# Notebook: an antibody Fv against a DUF6455 domain-containing protein

The target is the DUF6455 domain-containing protein from *Roseisalinus antarcticus*.

Target sequence: MPHYWLTLAMSKRLGADLATAWDDGTLDAETWACTVTECRKCSRPGACRKWLARPQHDMTPPAYCRNAAFLLDLATRQPGGTVAA

Starting design, an Fv with residues numbered sequentially along each chain shown: VH: DVQLQESGPSLVKPSQTLSLTCSVTGDSITNDAWSWIRKFPGNRLEYMGYVDSKGSTYYNPSLKSRISITRDTSKNQYYLDLNSVTTEDTATYYCANYSGEYWGQGTLVTVSA VL: DIVLTQSPATLSVTPGNSVSLSCRASQSVRYLFHWYQQKSHESPRLLIKAATLRVSGIPSRFSGSGSGTDFTLSINSVETEDFGMYFCQQVKGNNRTFGGGTKLEIK

The two are predicted to dock like this:
């Protein structure tokens, strides 16, 4: 399973809107490549898949996830999308 | 280092418009979203709304008919206008960036006849 | 409309002891749950973001935990500088709401 998929799934689970981050410039190609590379360095991809397969319960992100702090920080900076006036 | 400072009148009469300015230094206001928050007597906090990096706004529904948040990127300032105030709008008003990492010092606005 | 209920309203503690502050959300929230400290005559200070992430510069005696609707701020070995108000905050979509606060005071 490509690490790109795991990185995307984790971002969705942690509430980071990558499309918005890309559009507003907080995420660029270099940052994304680094994020995927951190996931490639992970020693626990099987545990990650199991955690991602569990139903969403607002669970604490896995301690082994090298991207958790970055993705959560990204989410804290994101206004609630493009809600029409 | 980002710094925010509120300015404006400390006393406003009922039915008037409360107008405040937040001056931002240390970063361009186009690089973040910017909020107004108020704290009532009795320590109740209310999120009022934000203006985002593109100039789009969100307003708390409880205030939507009375609130306007605008900005002037050339002055690196953003503004709060709250119309038709009553004594229940007496509060300390804060500007802050969206994430809540940077806050102004707060300014007490009293609404009184 | 998400209501945050903080308890207790006031918590008296002797310095050196540990405490936990509770915040309950009226509906399940994602990880965008924050804790603020506000001392007398100061602006709110962000302590914990996204339920568990301690902000840079915040002492390690502060930690956040919880999931779903129940969230906790823990302070191990309370120091005299920690007394003041603590507020929780949730963010869901565009909406941001605060809890009513817990006053931490010296016993």
């Amino acid at each position: 399973m490509p690490h790109y998929w795991l990185t995307l799934a984790m971002s969705k689970r942690l509430g980071a809107d990558l499309a918005t981050a890309w559009d507003d410039g907080t995420l660029d190609a270099e940052t994304w490549a680094c994020t995927v590379t951190e996931c490639r360095k992970c020693s626990r991809p099987g545990a990650c898949r199991k955690w991602l397969a569990r139903p969403q319960h607002d669970m604490t992100p896995p301690a082994y996830c090298r991207n958790a702090a970055f993705l959560l920080d990204l989410a804290t900076r994101q206004p609630g999308g493009t809600v029409a006036a | 280092d980002v710094q925010l400072q509120e300015s404006g009148p400390s006393l406003v009469k009922p039915s008037q418009t409360l107008s405040l300015t937040c001056s931002v230094t240390g970063d361009s206001i186009t690089n973040d979203a910017w909020s107004w928050i108020r704290k009532f007597p009795g320590n109740r906090l209310e999120y009022m709304g934000y203006v985002d990096s593109k100039g789009s706004t969100y307003y708390n529904p409880s205030l939507k008919s009375r609130i306007s948040i605008t900005r002037d990127t050339s002055k690196n300032q953003y503004y709060l206008d709250l119309n038709s105030v009553t004594t229940e709008d007496t509060a300390t008003y804060y500007c802050a960036n969206y994430s809540g990492e940077y806050w102004g010092q707060g300014t007490l606005v009293t609404v009184s006849a | 409309d998400i209501v945050l209920t903080q308890s207790p309203a006031t918590l008296s503690v002797t310095p050196g002891n540990s405490v936990s502050l509770s915040c309950r959300a009226s509906q399940s929230v994602r990880y965008l749950f924050h804790w603020y400290q506000q001392k007398s005559h100061e602006s709110p200070r962000l302590l914990i973001k996204a339920a568990t992430l301690r902000v840079s510069g915040i002492p390690s005696r502060f930690s956040g935990s919880g999931s779903g609707t129940d969230f906790t701020l823990s302070i191990n070995s309370v120091e005299t500088e920690d007394f003041g108000m603590y507020f929780c905050q949730q963010v869901k979509g565009n909406n941001r709401t605060f809890g009513g606060g817990t006053k931490l005071e010296i016993k």

Structures and outcomes here were all computed, not measured, so experiments might show different effects on binding.

## The VL loops

Step 1 combined three mutations. The VL Ser28→Thr/Leu53→Phe/Asn94→Leu substitution was predicted to reduce affinity for the target, and the parent stayed. In the parent, VL Leu53 packed on the target's Ala69 and Leu72, while VL Asn94 hydrogen-bonded to the backbone of Gly80 and packed on Gly80 and Val83. VL Ser28 had no steady contact. The model could not place the variant dependably, so its new contacts are unknown. Leucine at 94 cannot make a side-chain hydrogen bond, which may have contributed, but the three changes were not separated.

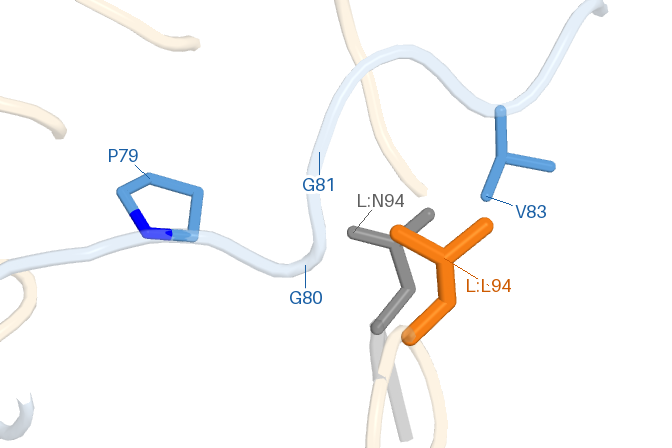
VL Asn94→Leu, laid onto the earlier design's pose, with the target's Pro79, Gly80, Gly81 and Val83. Dashes in these pictures mark polar contacts in a single prediction; some don't hold up in repeat predictions, and the text doesn't count them.

Step 2 made one change in CDR1. By the model's reckoning, the VL Leu32→Phe variant was about as good a binder as the parent, which was kept. Leucine had packed on the target's Ala75 and Thr76, and phenylalanine did the same. Nearby, VL Lys49 no longer packed on Thr76. Both side chains are large and hydrophobic, which probably explains the similar result.

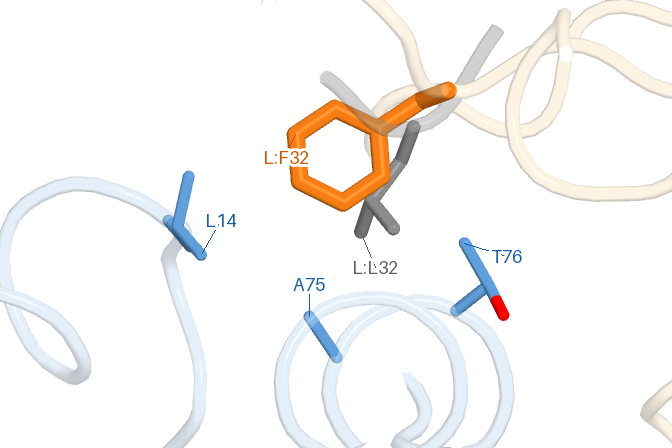
VL Leu32→Phe with the target's Leu14, Ala75 and Thr76.

## VH CDR3 and its VL neighbours

Step 3 spanned both chains. Against the parent, VH Glu101→Lys with VL Leu53→Phe/Asn94→Ser likely lost on binding, and it was not carried forward. VH Glu101 had formed a salt bridge with the target's Arg77, although it also sat near the like-charged Asp73. Lysine reverses that charge and would be expected to repel Arg77. The VL changes again touched the contacts with Ala69, Leu72, Gly80 and Val83. No reliable pose emerged, and the loss cannot be assigned to one mutation.

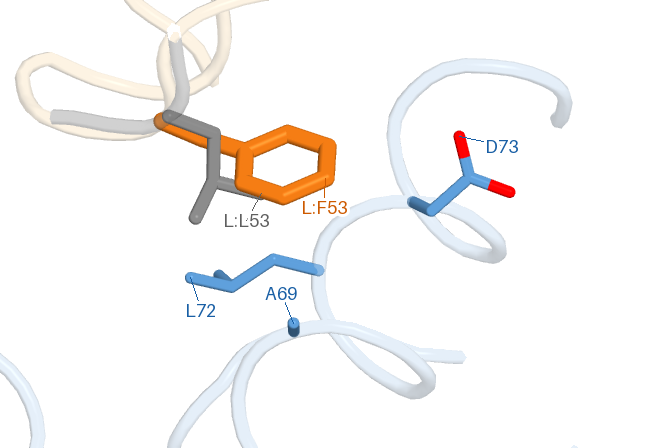
VL Leu53→Phe, laid onto the earlier design's pose, with the target's Ala69, Leu72 and Asp73.

Step 4 tested a single hydroxyl. The model said VH Tyr98→Phe weakened the interface with the target, so the parent remained. VH Tyr98 had packed on the target's Arg77, Gln78 and Pro79. Phenylalanine keeps the ring and loses only the hydroxyl, so that polar group presumably mattered. The contacts do not show how: the parent had no recorded hydrogen bond from this residue, and the variant's pose was uncertain.

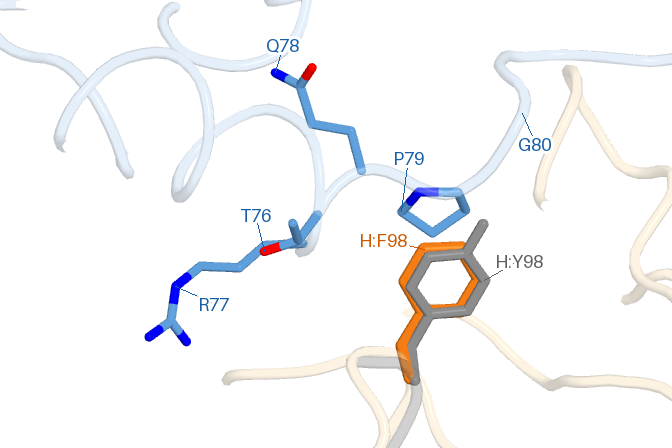
VH Tyr98→Phe, laid onto the earlier design's pose, with the target's Thr76, Arg77, Gln78, Pro79 and Gly80.

## VL CDR1

Step 5 changed two CDR1 residues. Under VL Val29→Tyr/Tyr31→Gln, the interface with the target was predicted to become weaker, and the parent was retained. VL Val29 had no steady contact. VL Tyr31 had packed on the target's Leu14, Met59, Pro61 and Leu72 and hydrogen-bonded to the backbone of Met59. Glutamine is probably too polar for that largely hydrophobic patch, though the paired mutation and an unsettled pose leave this open.

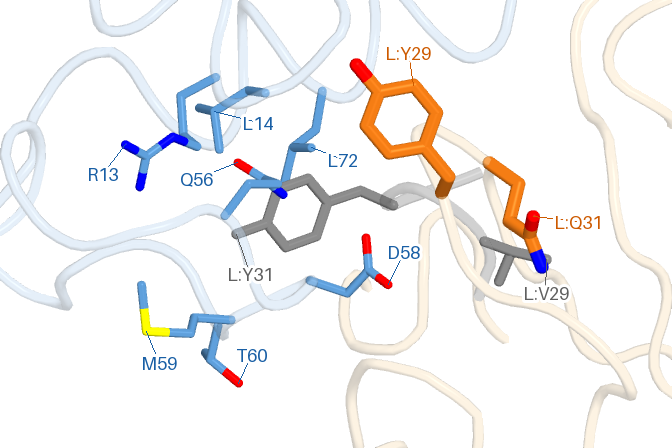
VL Tyr31→Gln and Val29→Tyr, laid onto the earlier design's pose, with the target's Arg13, Leu14, Gln56, Asp58, Met59, Thr60 and Leu72.

Step 6 joined one VH change to two in VL. The VH Asp32→Lys with VL Tyr31→Leu/Leu32→Phe substitution was predicted to enhance affinity for the target, and this variant became the new parent. The pose shifted. VL Leu31 packed on the target's Pro61 and Leu72, giving up tyrosine's contacts with Leu14 and Met59. VL Phe32 moved from Ala75 and Thr76 to Thr82 and Ala85. VL Lys49 now packed on Asp73 instead of Thr76, and VL Asn94 lost its packing on Val83. VH residue 32 had no steady contact before or after. Phe32 alone had made little difference in step 2, so the gain probably needed at least one of its partners.

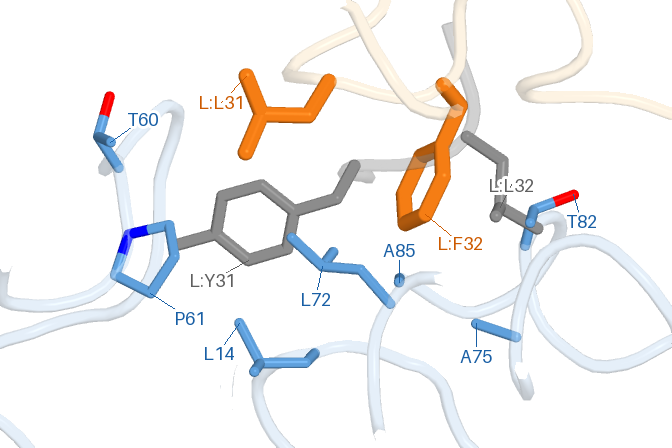
VL Tyr31→Leu and Leu32→Phe with the target's Leu14, Thr60, Pro61, Leu72, Ala75, Thr82 and Ala85.

Step 7 worked from that parent. By the model's reckoning, the VH Ala33→Gly with VL Leu31→Tyr/His34→Arg variant was a much weaker binder, and it was dropped. In the parent, VH Ala33 packed on the target's Pro79, VL Leu31 on Pro61 and Leu72, and VL His34 on Thr76. The model found no trustworthy pose for the variant. Arginine would bring extra bulk and charge beside Thr76, a possible source of trouble, but the effects of the three changes remain entangled.

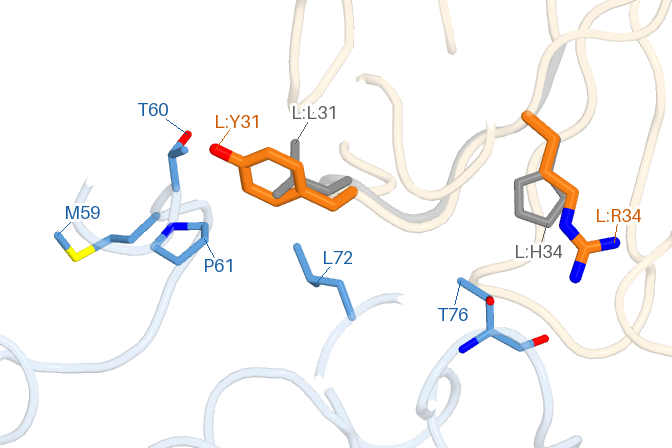
VL Leu31→Tyr and His34→Arg, laid onto the earlier design's pose, with the target's Met59, Thr60, Pro61, Leu72 and Thr76.

## CDR2 of both chains, then VL CDR1 and CDR3

Step 8 altered CDR2 in each chain. Against the parent, VH Tyr50→Pro with VL Leu53→Val likely lost on binding, and the parent stood. Yet VH Pro50 still packed on the target's Pro79, and VL Val53 still packed on Ala69. VL Phe32 even gained packing on Ala75, and VL Asn94 gained packing on Pro79. The listed contacts therefore do not explain the loss; both new side chains are smaller, which may have cost some buried surface.

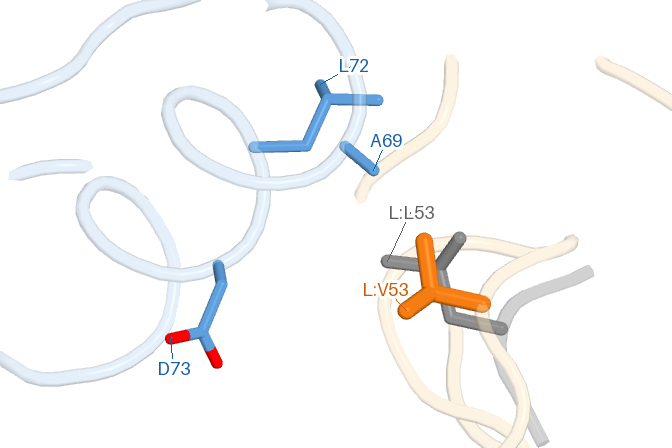
VL Leu53→Val with the target's Ala69, Leu72 and Asp73.

Step 9 changed VL residue 32 alone. The model said VL Phe32→Gly greatly weakened the interface with the target, and the parent was kept. Phenylalanine had packed on the target's Thr82 and Ala85. Glycine has no side chain to replace that hydrophobic surface, the likely reason for the loss, although the variant's own pose was not dependable.

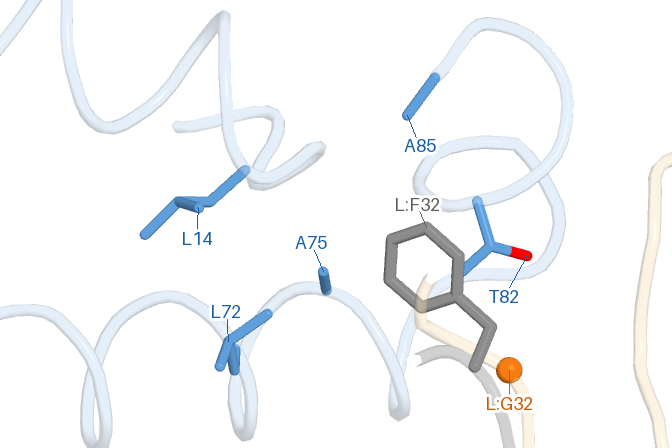
VL Phe32→Gly, laid onto the earlier design's pose, with the target's Leu14, Leu72, Ala75, Thr82 and Ala85.

Step 10 turned to CDR3. Under VL Lys92→Gly, the interface with the target was predicted to become stronger, and this variant became the parent. VL Lys92 had only brushed the target's Thr82 and Val83, and Gly92 stayed similarly marginal, near Thr82, Val83 and Ala84. The larger change was next door, where VL Phe32 gained packing on Ala75 and Thr76. Removing a long, charged side chain may have given the ring more freedom to settle there.

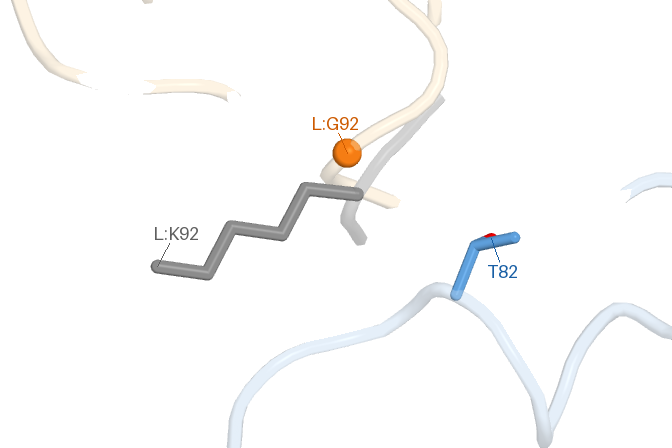
VL Lys92→Gly with the target's Thr82.

## VH CDR2 and CDR3

Step 11 made two VH changes. The VH Asp52→Tyr/Ser99→Gln substitution was predicted to enhance affinity for the target, and it was carried forward as the parent. VH Asp52 had been at the edge of Pro79; Tyr52 packed on that proline and hydrogen-bonded to the target's Asp24. VH Ser99 had made only slight contact with Thr76 and Arg77; Gln99 packed on both and hydrogen-bonded to Asp73 and Thr76. VL Asn94 gained a hydrogen bond to the backbone of Gly80, while the backbone of VL Val91 lost one to Thr82. Larger side chains with polar groups probably suited this mixed surface, but the two contributions were not separated.

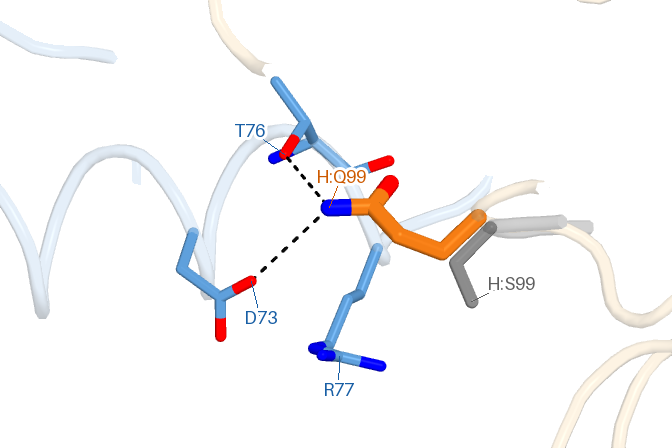
VH Ser99→Gln with the target's Asp73, Thr76 and Arg77.

## VH Tyr98 and the VL CDR2 and CDR3 loops

Step 12 revisited VH Tyr98 with two VL changes. By the model's reckoning, the VH Tyr98→Phe with VL Val91→Leu/Asn94→Ser variant was a weaker binder than the parent, which stayed. VH Phe98 kept the packing on the target's Arg77, Gln78 and Pro79 but lost tyrosine's hydrogen bond to the backbone of Gln78. VL Ser94 lost steady contact with Gly80, whereas VL Leu91 packed on Thr76 as valine had. VH Gln99 gained a hydrogen bond to the backbone of Asp73, and VH Glu101 was no longer close to that acid. The lost polar contacts plausibly outweighed these shifts.

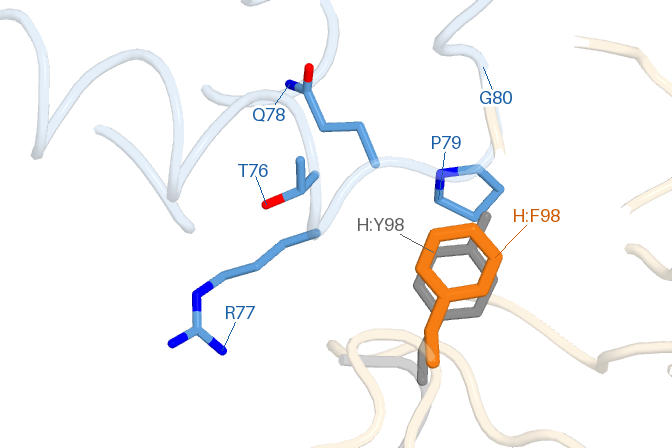
VH Tyr98→Phe with the target's Thr76, Arg77, Gln78, Pro79 and Gly80.

Step 13 made a small change in CDR3. Against the parent, VL Gly93→Ser likely tied on binding, so the parent was unchanged. Glycine had been at the margin near the target's Gly81, and serine was equally marginal near Val83. With so little contact either way, a small polar side chain probably had little to act on.

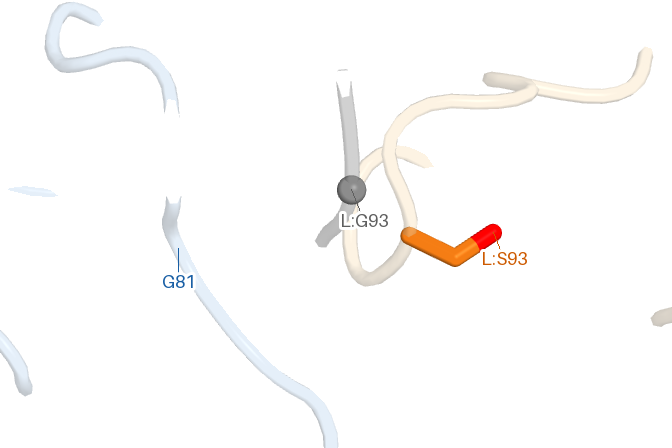
VL Gly93→Ser with the target's Gly81.

Step 14 isolated VL residue 53. The model said VL Leu53→Ile left the interface with the target about as strong as before, and the parent was kept. Both side chains packed on the target's Ala69 and Leu72. They are hydrophobic and equal in size, a likely reason for the tie.

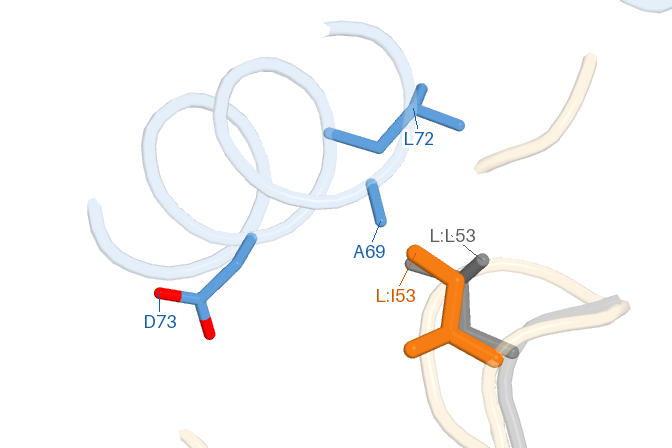
VL Leu53→Ile with the target's Ala69, Leu72 and Asp73.

Step 15 returned to VH Tyr98 with different company. Under VH Tyr98→Phe with VL Thr52→Phe/Val91→Leu, the interface with the target was predicted to become neither clearly stronger nor weaker, and the parent stayed. VH Phe98 again kept its packing and lost the hydrogen bond to Gln78, and VL Asn94 lost its hydrogen bond to Gly80. VL Phe52, however, packed on the target's Thr60, Pro61 and Leu72, where threonine had made no steady contact. That added hydrophobic contact may have offset the polar losses.

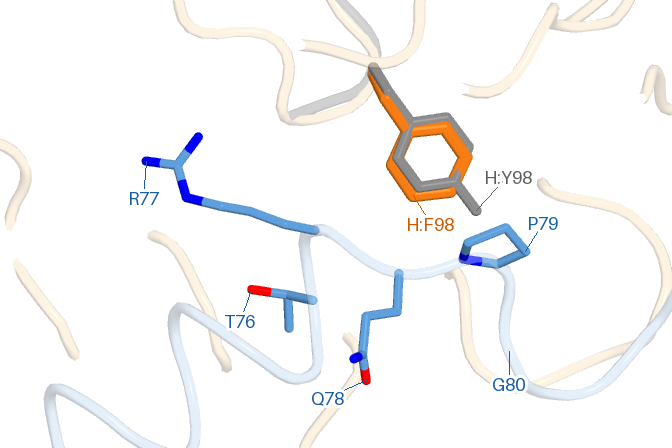
VH Tyr98→Phe with the target's Thr76, Arg77, Gln78, Pro79 and Gly80.

## VL CDR1 and CDR2, then the VH loops

Step 16 tested VL residue 31 alone. The VL Leu31→Lys substitution was predicted to reduce affinity for the target by a large margin, and it was not adopted. Leucine had packed on the target's Thr60 and Leu72; lysine made no steady contact. The pose shifted, costing VH Gln99 its packing on Thr76 and VL Lys49 its packing on Asp73. A charged side chain is probably a poor match for the hydrophobic Leu72.

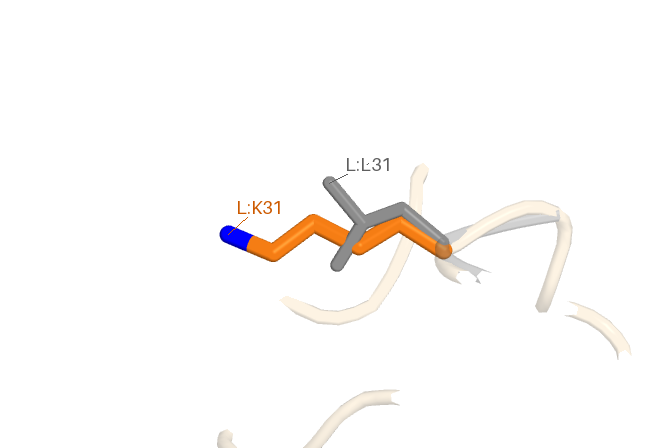
VL Leu31→Lys, with the old binder laid onto the new pose; no target residue is close enough to be drawn.

Step 17 combined three VL changes. By the model's reckoning, the VL Arg30→Tyr/Ala50→Gly/Leu53→Phe variant was a much weaker binder than the parent, which was retained. The binder was placed differently: VL Tyr30 packed on the target's Glu38 and Arg66, VL Phe53 packed on Glu30, Ala33 and Cys34, and VL Gly50 lay near Cys34. The parent's packing of VL Ala50 and Leu53 on Leu72 was gone. With the whole pose altered, no single mutation can be blamed.

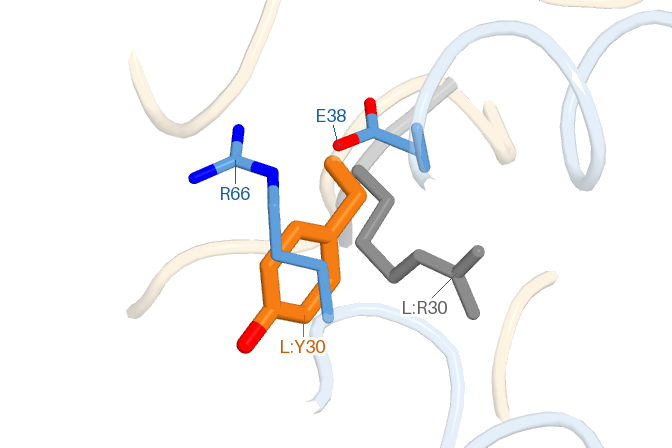
VL Arg30→Tyr, with the old binder laid onto the new pose, and the target's Glu38 and Arg66.

Step 18 changed three VH residues. Against the parent, VH Tyr50→Thr/Tyr52→Asp/Gln99→Ser likely lost heavily on binding, and the parent remained. VH Thr50 and Asp52 only skirted the target's Pro79, and the hydrogen bond to Asp24 disappeared. VH Ser99 lost the hydrogen bonds to Asp73 and Thr76 and most of its packing. VH Tyr58 gained packing on Pro79, apparently too little to compensate. The smaller side chains probably left this surface poorly covered.

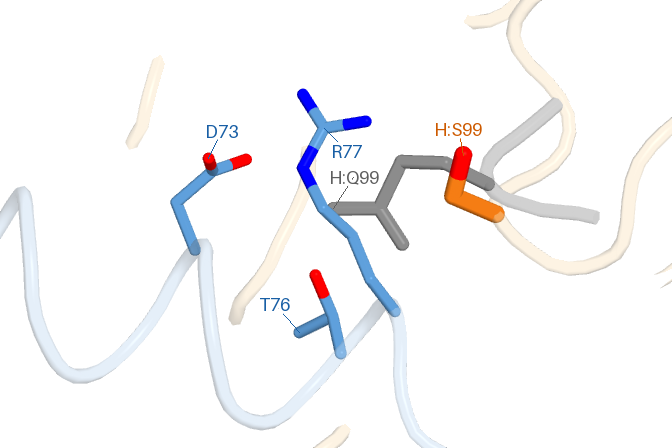
VH Gln99→Ser with the target's Asp73, Thr76 and Arg77.

## The final design

The best design was the one from step 11. It was predicted to bind far more strongly than the start, through an interface modelled with moderate confidence.

Final design: VH: DVQLQESGPSLVKPSQTLSLTCSVTGDSITNKAWSWIRKFPGNRLEYMGYVYSKGSTYYNPSLKSRISITRDTSKNQYYLDLNSVTTEDTATYYCANYQGEYWGQGTLVTVSA VL: DIVLTQSPATLSVTPGNSVSLSCRASQSVRLFFHWYQQKSHESPRLLIKAATLRVSGIPSRFSGSGSGTDFTLSINSVETEDFGMYFCQQVGGNNRTFGGGTKLEIK

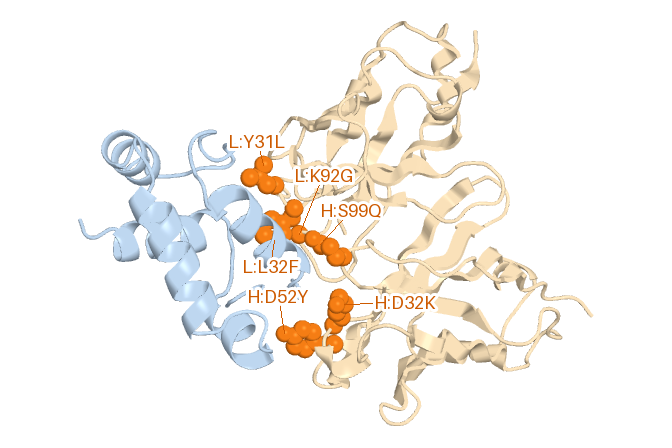
The whole final complex, target pale blue and binder pale orange, with side chains that differ from the start as orange spheres.

## What this target wants from a binder

The predictions favor a hydrophobic VL surface against the target's helices. VL 31 favored leucine over lysine when tested alone; the glutamine and tyrosine results came in combinations. VL 32 favored a large hydrophobic side chain, with glycine costly. VL 53 accepted leucine or isoleucine; phenylalanine and valine appeared only in weaker combinations, so their own effects remain unresolved.

On the VH side, the predictions favor side chains that can both pack and hydrogen-bond. Tyr52 and Gln99 met Asp24, Asp73, Thr76 and Pro79 in the best design, and reverting both alongside Tyr50→Thr was costly. Tyr98 is the safer choice over phenylalanine, which lost when tested alone but tied in one combination. Tyr50 also seems worth keeping for Pro79, though it was never changed alone.

Charge should follow the target's own pattern. VH Lys54 with Asp23, VL Lys49 with Asp73 and VH Glu101 with Arg77 formed modelled salt bridges; only Glu101 was altered, and only in a combination. At VL CDR3, glycine was favored over lysine at 92, and serine was tolerated at 93. Asn94 is a reasonable choice for reaching Gly80, but its separate value is unproven. The main things to avoid are charge at VL 31, an empty position at VL 32, and small replacements made together across VH 50, 52 and 99.